Client: My target is a bacterial transcriptional regulator with an XRE-family HTH domain.

Target sequence: MTPFGARLRALRAERGLTQADLAARLTVSAAYLSALEHGRRGRPQPGLVMQICGALDLIWDEAETLKALAARSAPRVTLDTGGLSPLATELVNDLADRLPDLDESTLRDLRDLLRRRAAAPRPGRGTRRSSGRAATAPARRS

Starting minibinder: MSEEEREQILRDFREEVYLNIEGTGQIFRDQMEDGDLTEELARRGLENFDRQLEKIVRKYRRLLEQ

The predicted pose of the binder on its target:
Amino acid sequence: MTPFGARLRALRAERGLTQADLAARLTVSAAYLSALEHGRRGRPQPGLVMQICGALDLIWDEAETLKALAARSAPRVTLDTGGLSPLATELVNDLADRLPDLDESTLRDLRDLLRRRAAAPRPGRGTRRSSGRAATAPARRS
Amino acid sequence: MSEEEREQILRDFREEVYLNIEGTGQIFRDQMEDGDLTEELARRGLENFDRQLEKIVRKYRRLLEQ
């Protein structure tokens, strides 16, 4: 289950809607909605997220939260290690091997560690690579 | 209303129209791939697309009339 799928289910349940009820509002099959909630449809595109927000009558902050979670809900993520240091390459491969077996506490610790380091100012405003975290420019200035 | 405000409203309108098209297209493509898209569901999906488009047009007409 993805962050988006979990939030979608919670929002639906808060409104007392079954999967069939929300599927009817969206004019999709119940199977399609079940796949969205279980994260089997890939990263939802912004247009689909907008239609879901409308069908649930979400207020602005709920809609922005769902949009942000959709952006972080790719069920497959590919990392190109070609431009990374040897240590980073090793780490990525270790994560790929071990990630399915890590418990929730460990996953949370790792996420929090990464968020702490990502929030720290970098000397000289280093480049931030786009998807894949390969060598690109930047959360570049301008 | 200023010219800059009018132009922003029109850009937002265009974006919302494109998002409606994108969302409907994703739903249709996904359900066709799964074999779930019946003629009835497709017809209702297009009717819903039309209704959402009408809502978007009404919303932005009102904003331009302020």

Consultant: Every structure and binding effect here is a computed prediction, not a measurement.

Client: What does Arg29Leu do to the binder?

Consultant: Arg29, in the first helix, has no lasting contact with the target, and the swap is predicted to be neutral. Leucine makes none either, which probably explains why the charge is dispensable.

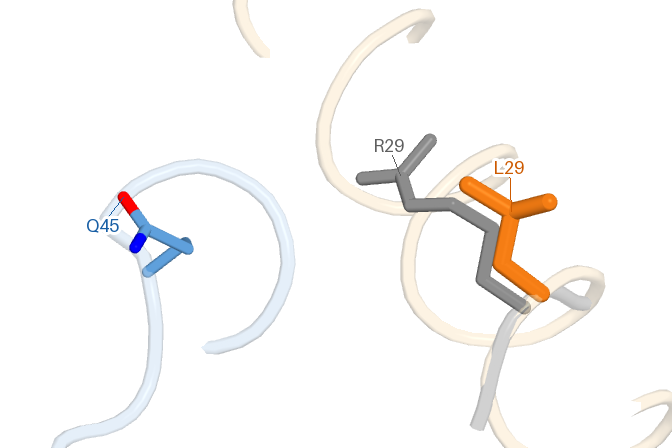
Arg29Leu near target Gln45, with the old side chain gray, the new one orange and target residues blue. Dashes in these pictures mark polar contacts in a single prediction; the description keeps to bonds found in a majority of the models.

Client: And Leu41Lys, in the second helix?

Consultant: Leu41 rests against target Thr27, Val28 and Ser29. The prediction is neutral. Lysine gives up those contacts and binder Gln31 loses some too, but new hydrogen bonds from binder Asn48 and Gln52 to target Gln51 may compensate.

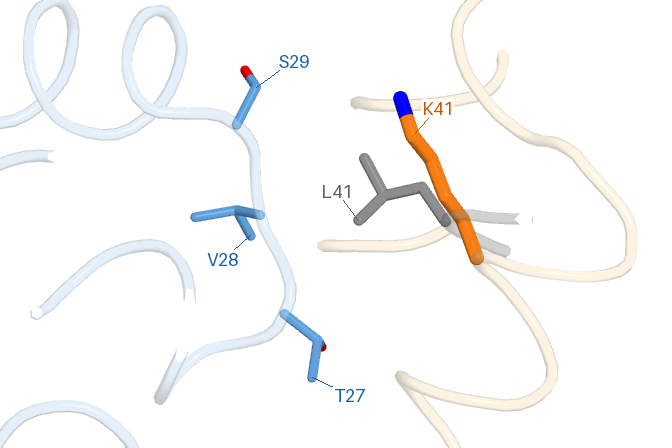
Leu41Lys with target Thr27, Val28 and Ser29.

Client: What about Asp30Gln?

Consultant: Asp30 hydrogen-bonds to target Tyr32 and lies against both it and Arg41. This mutant is predicted to be neutral. Glutamine preserves those contacts and adds a bond to that arginine's backbone, so a polar group seems sufficient without the charge.

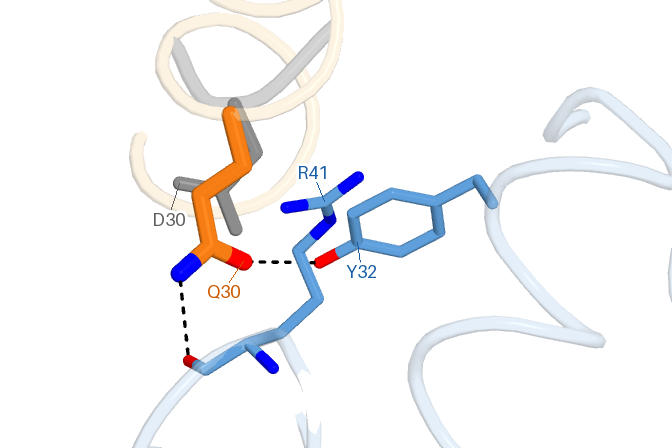
Asp30Gln with target Tyr32 and Arg41.

Client: Suppose we combine Glu22Gln+Arg29His?

Consultant: Glu22 leans on target Gln45 and hydrogen-bonds to the backbone of Gly47, while Arg29 has no partner. Predicted binding is essentially unchanged. Histidine finds no partner either, and glutamine, shaped much like glutamate, retains both contacts and also nestles against target Gly47.

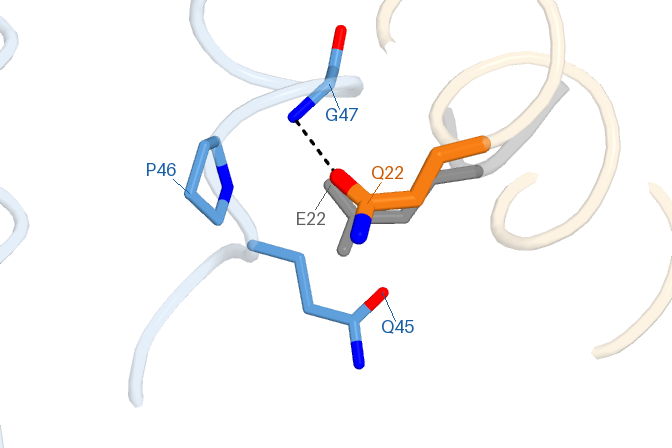
Glu22Gln with target Gln45, Pro46 and Gly47.

Client: How does Glu22Arg compare?

Consultant: It replaces the same glutamate beside target Gln45 and Gly47, and is predicted to be deleterious. Arginine holds neither contact. A backbone NH needs an acceptor, which glutamate and glutamine offer and arginine's side chain lacks, a plausible reason for the difference.

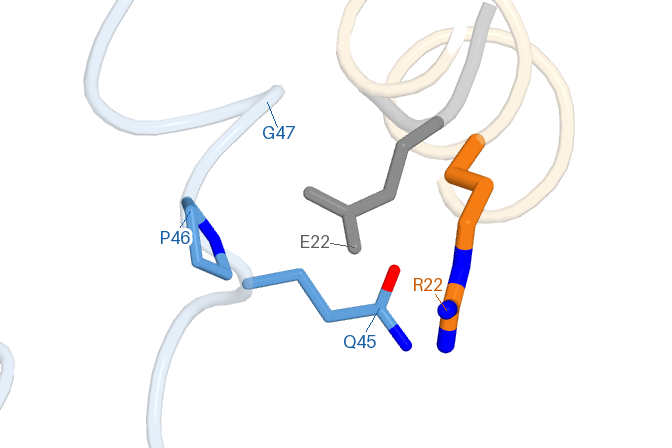
Glu22Arg with target Gln45, Pro46 and Gly47.

Client: What happens with Glu22Phe+Asp34Arg?

Consultant: Besides Glu22's bond to target Gly47, this involves Asp34's salt bridge with target Arg41. The pair is predicted to be strongly deleterious, leaving no reliable bound arrangement. Phenylalanine cannot replace the hydrogen bond, and two arginines might repel, but I cannot separate the effects.

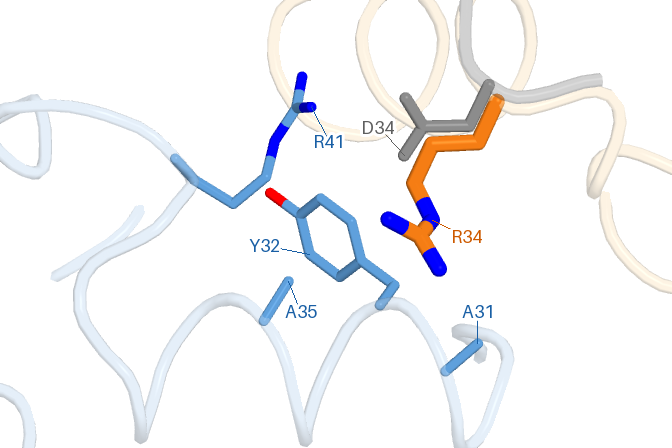
Asp34Arg with target Ala31, Tyr32, Ala35 and Arg41.

Client: And Leu19Val+Asp34Ser?

Consultant: Leu19 covers target Pro46, Gly47 and Met50, and Asp34 pairs with target Arg41. The predicted effect is deleterious. The shorter valine reaches only the proline, serine forms no bridge, and binder Glu22 loses its backbone bond. Any of these losses could matter.

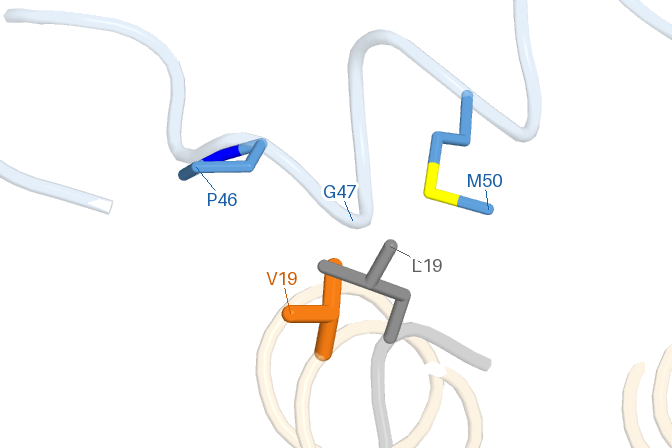
Leu19Val with target Pro46, Gly47 and Met50.

Client: Where does Leu19His+Thr24Asp land?

Consultant: Leu19 sits on that largely nonpolar patch, and Thr24 hydrogen-bonds to target Gln51. Together the swaps are predicted to be severely deleterious, and the complex cannot be placed with confidence. Histidine may be too polar for the patch, or aspartate poorly suited to its neighbors. The parent sequence is still the starting one.

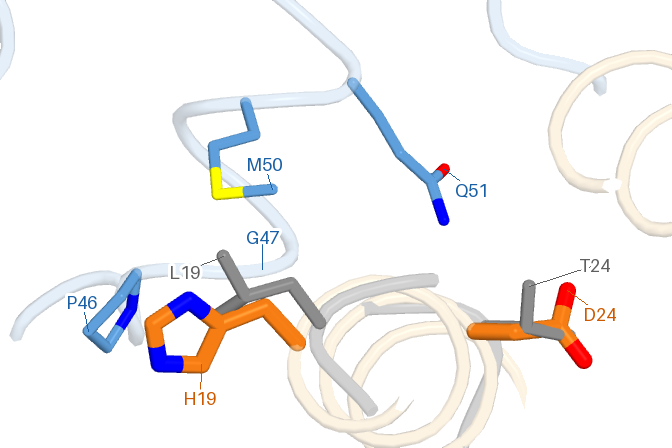
Leu19His+Thr24Asp with target Pro46, Gly47, Met50 and Gln51.

Client: What would Gly45Phe do?

Consultant: Gly45, in the binder's second helix, only grazes target Thr27. This swap is predicted to be deleterious. The ring gains no real contact, although binder Asp36 picks up a hydrogen bond to target Ser29. Its bulk may be awkward, but the contacts give no clear explanation.

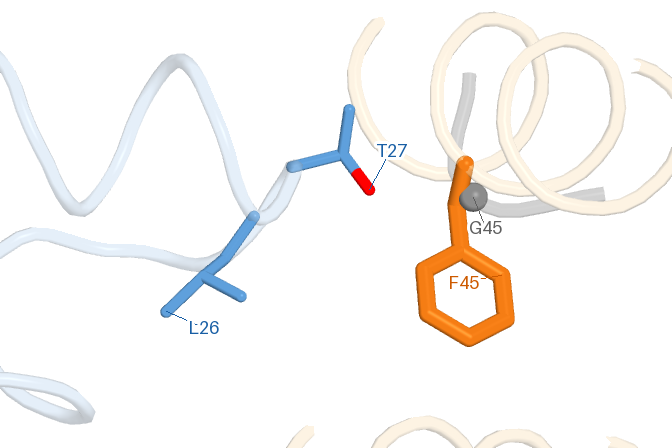
Gly45Phe with target Leu26 and Thr27.

Client: How about Thr24Arg alone?

Consultant: Thr24 has its one hydrogen bond to target Gln51. The mutant is predicted to be beneficial and becomes the parent sequence. Arginine keeps that partner while bonding to the target's Leu26 and Thr27 backbone and Thr27 side chain. Its length and multiple donors probably suit this cluster of oxygens. Binder Asp36 also bonds to target Ser29.

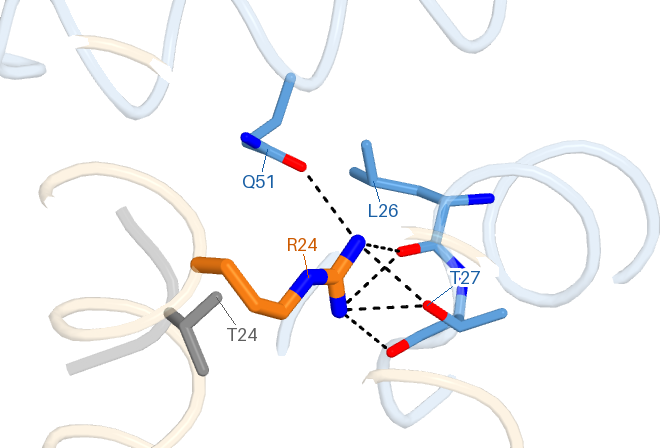
Thr24Arg with target Leu26, Thr27 and Gln51.

Client: On that parent sequence, what does Lys59Ala do?

Consultant: Lys59, far along the second helix, makes no persistent target contact. Trimming it is predicted to be neutral, presumably because alanine is also clear of the interface and fits a helix well.

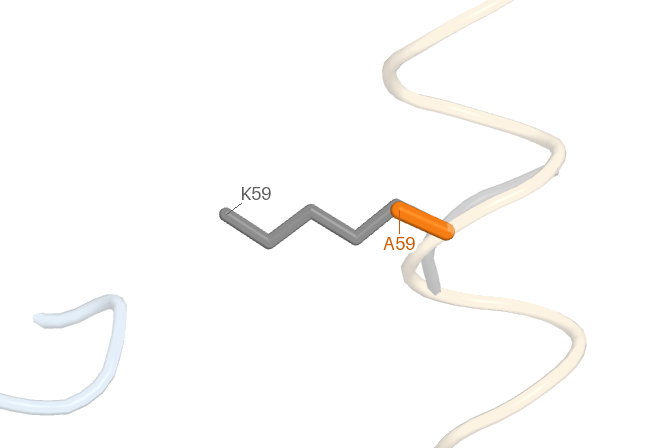
Lys59Ala, with the old binder overlaid on the new pose and no target residue near enough to draw.

Client: And Asn20Leu+Ile27Met?

Consultant: Asn20 hydrogen-bonds to target Gln51, while Ile27 sits among target Val28, Tyr32, Leu48 and Gln51. The combination is predicted to be beneficial, so both swaps join the parent sequence. Leucine merely brushes the glutamine, and methionine keeps all four neighbors. Binder Glu33 gains a salt bridge with target Arg41, while binder Asp36 loses its bond. Flexible methionine may fit the hydrophobic hollow better, but neither swap can be credited alone.

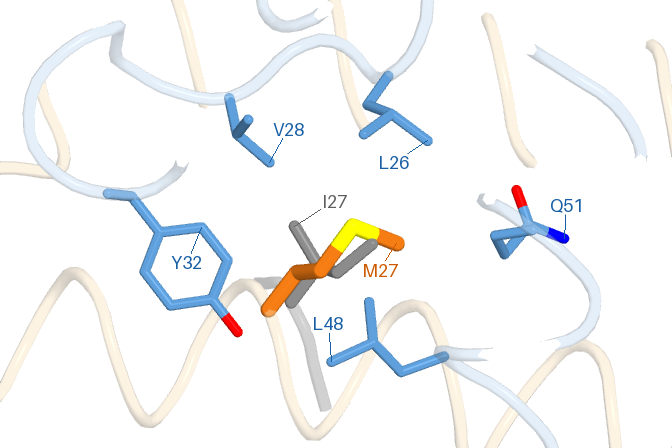
Ile27Met with target Leu26, Val28, Tyr32, Leu48 and Gln51.

Client: What do you expect from Gln26Asp?

Consultant: Gln26 bonds to the backbone of target Gln45 and lies against that residue and Leu48. A deleterious effect is predicted. Aspartate just skims target Tyr32 and Gln45, and binder Asp30 loses its bond to the tyrosine. The new side chain is probably too short, and it cannot donate a hydrogen bond.

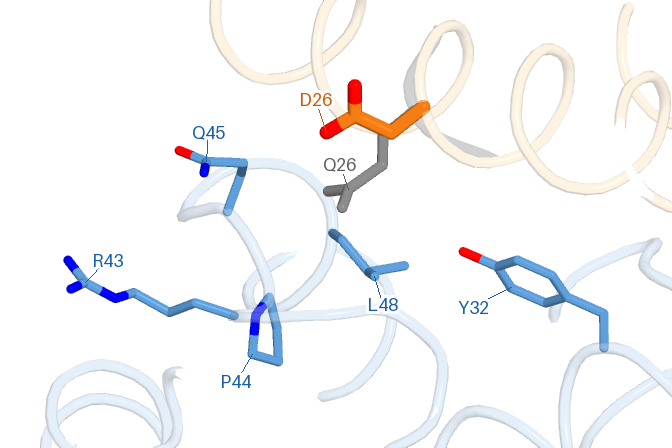
Gln26Asp with target Tyr32, Gln45 and Leu48.

Client: And Gln31Tyr?

Consultant: Gln31 contacts target Val28 and Tyr32 and bonds to the Ser29 backbone. Tyrosine here is predicted to be deleterious, even though it preserves all three contacts. Elsewhere, binder Arg24 trades its bond to the target Thr27 side chain for one to Gln51, and binder Glu33's bridge disappears. The larger ring may shift the surrounding fit.

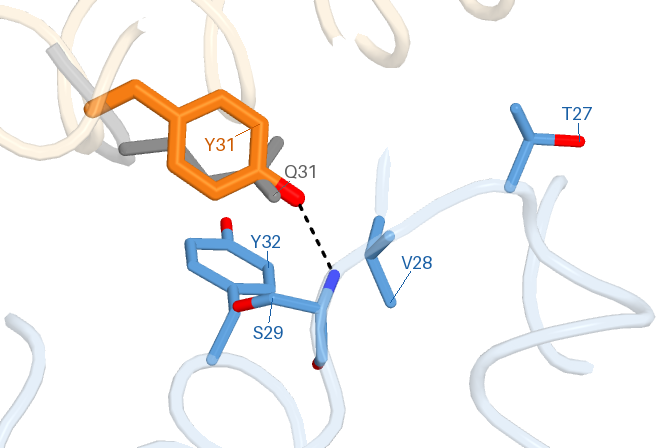
Gln31Tyr with target Val28, Ser29 and Tyr32.

Client: What about Thr38Asp+Gln52Glu?

Consultant: Thr38, in the binder's loop, has no regular target partner, and Gln52 hydrogen-bonds to target Gln51. The pair comes out neutral in the prediction. Aspartate remains unengaged, glutamate hardly reaches the glutamine, and binder Arg24 and Asn48 each lose a contact with target Thr27. Why this costs so little is unclear.

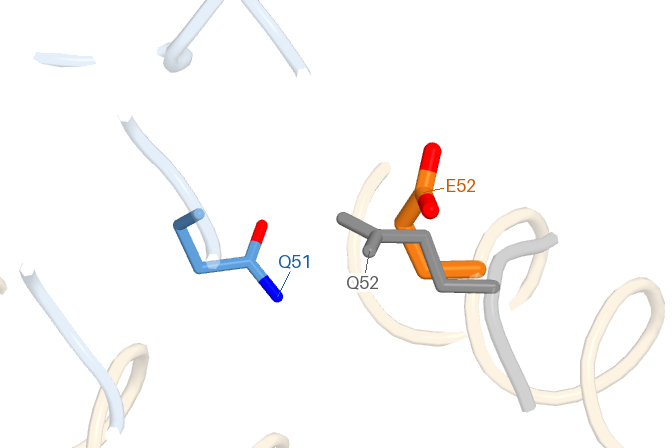
Gln52Glu with target Gln51.

Client: How does Arg24Glu+Gln26Arg fare?

Consultant: Arg24 bonds to target Leu26 and Thr27, and Gln26 to the target Gln45 backbone. These swaps are predicted to be highly deleterious. Both new side chains make only glancing contacts, and binder Glu33's bridge is lost. Glutamate cannot donate to backbone oxygens, and the new arginine approaches positively charged target Arg41, so both may contribute.

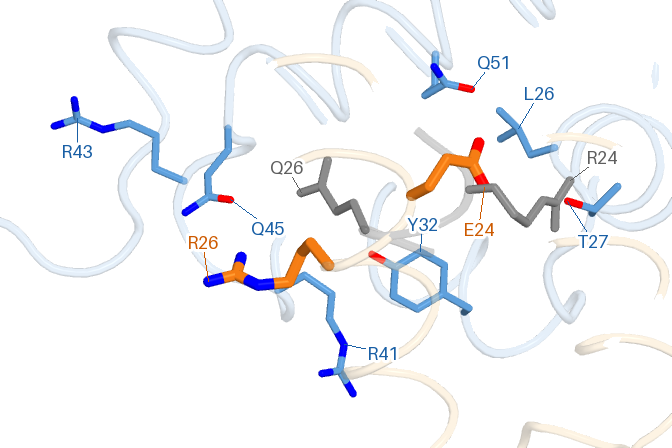
Arg24Glu+Gln26Arg with target Leu26, Thr27, Arg41 and Gln45.

Client: What does Gly45Ser do?

Consultant: Gly45 makes only that faint contact with target Thr27. The swap is predicted to be beneficial and enters the parent sequence. Serine's own contact is equally faint, but binder Asn48 now bonds to the threonine, and binder Arg24 exchanges its bond to that residue's backbone for one to target Gln51. Serine may steady the helix relative to glycine without phenylalanine's bulk.

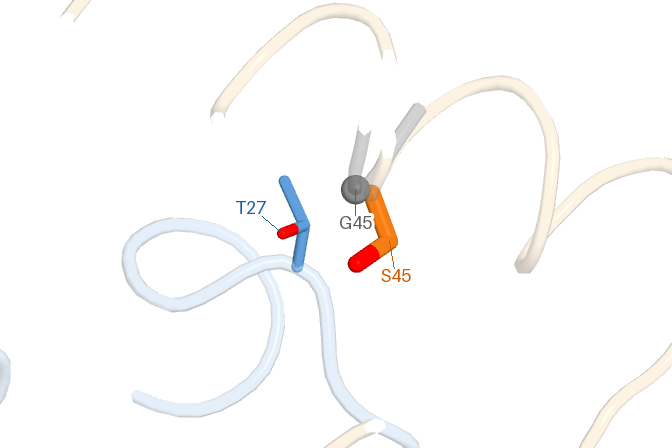
Gly45Ser with target Thr27.

Client: And Glu39Pro?

Consultant: Glu39 begins the second helix and has no stable target contact. No appreciable change in binding is predicted. Proline also stays off the target, and a helix's first turn usually tolerates it.

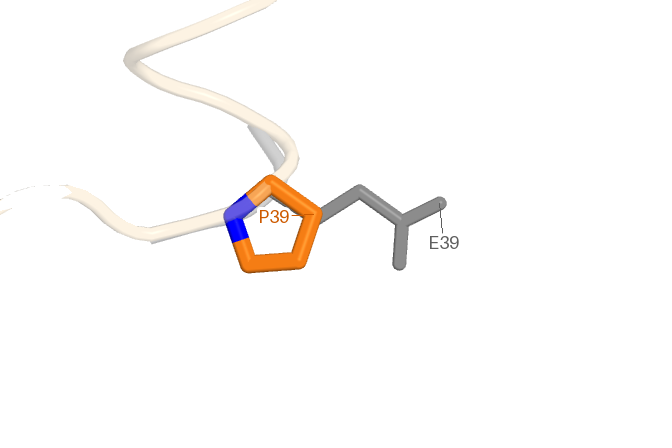
Glu39Pro, with no target residue near enough to draw.

Client: What about Gln52Asn?

Consultant: Gln52 supplies a hydrogen bond to target Gln51, and shortening it is predicted to be deleterious. Asparagine scarcely reaches that partner. The lost bond cannot be the whole explanation, since the mutant containing Gln52Glu loses it too and is predicted to be neutral. Asparagine's poorer fit in helices may contribute.

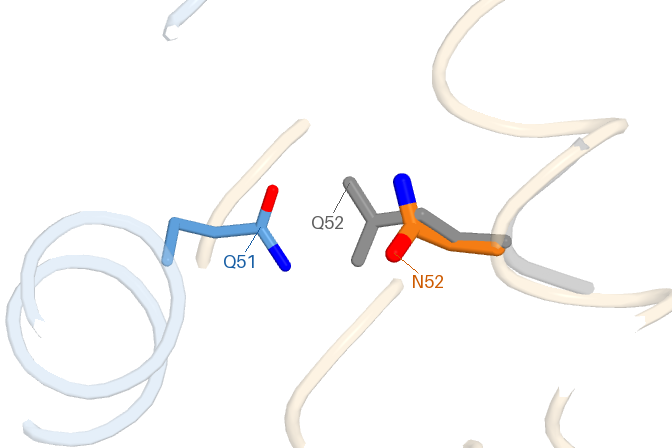
Gln52Asn with target Gln51.

Client: Which design is best overall?

Consultant: The one carrying Asn20Leu+Thr24Arg+Ile27Met+Gly45Ser. It is predicted to bind far better than the start, with a confidently modelled interface.

Final sequence: MSEEEREQILRDFREEVYLLIEGRGQMFRDQMEDGDLTEELARRSLENFDRQLEKIVRKYRRLLEQ

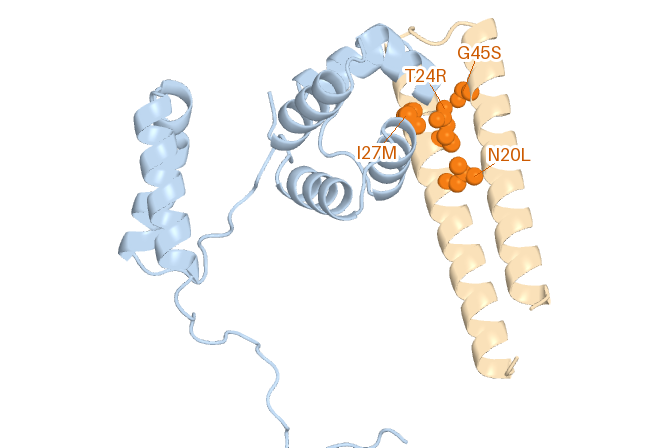
The final complex, with the target pale blue, the binder pale orange and side chains that differ from the start as orange spheres.

Client: So what does this target want from a binder?

Consultant: The predictions favor a first helix with a hydrophobic center and hydrogen bonds around it. That means methionine at binder position 27 against target Val28, Tyr32 and Leu48, and leucine at 19 over target Pro46 and Gly47, though neither position is changed alone. Arginine at 24 reaches target Leu26, Thr27 and Gln51. Position 22 suits glutamate or glutamine, 26 and 31 suit glutamine, and 30 takes aspartate or glutamine. Acidic residues at 33 and 34 pair with target Arg41.

On the second helix, they favor a small serine at 45 and glutamine over asparagine at 52, with Asn48 bonding to target Thr27. Binder positions 29, 39, 41 and 59 tolerate the swaps tried.

The predictions argue against arginine at 22, shorter side chains at 26 and 52, and aromatic rings at 31 and 45. With less certainty, because the evidence comes from paired swaps, they also discourage acids at 24, arginine at 26, smaller or polar residues at 19, and removing the acid at 34.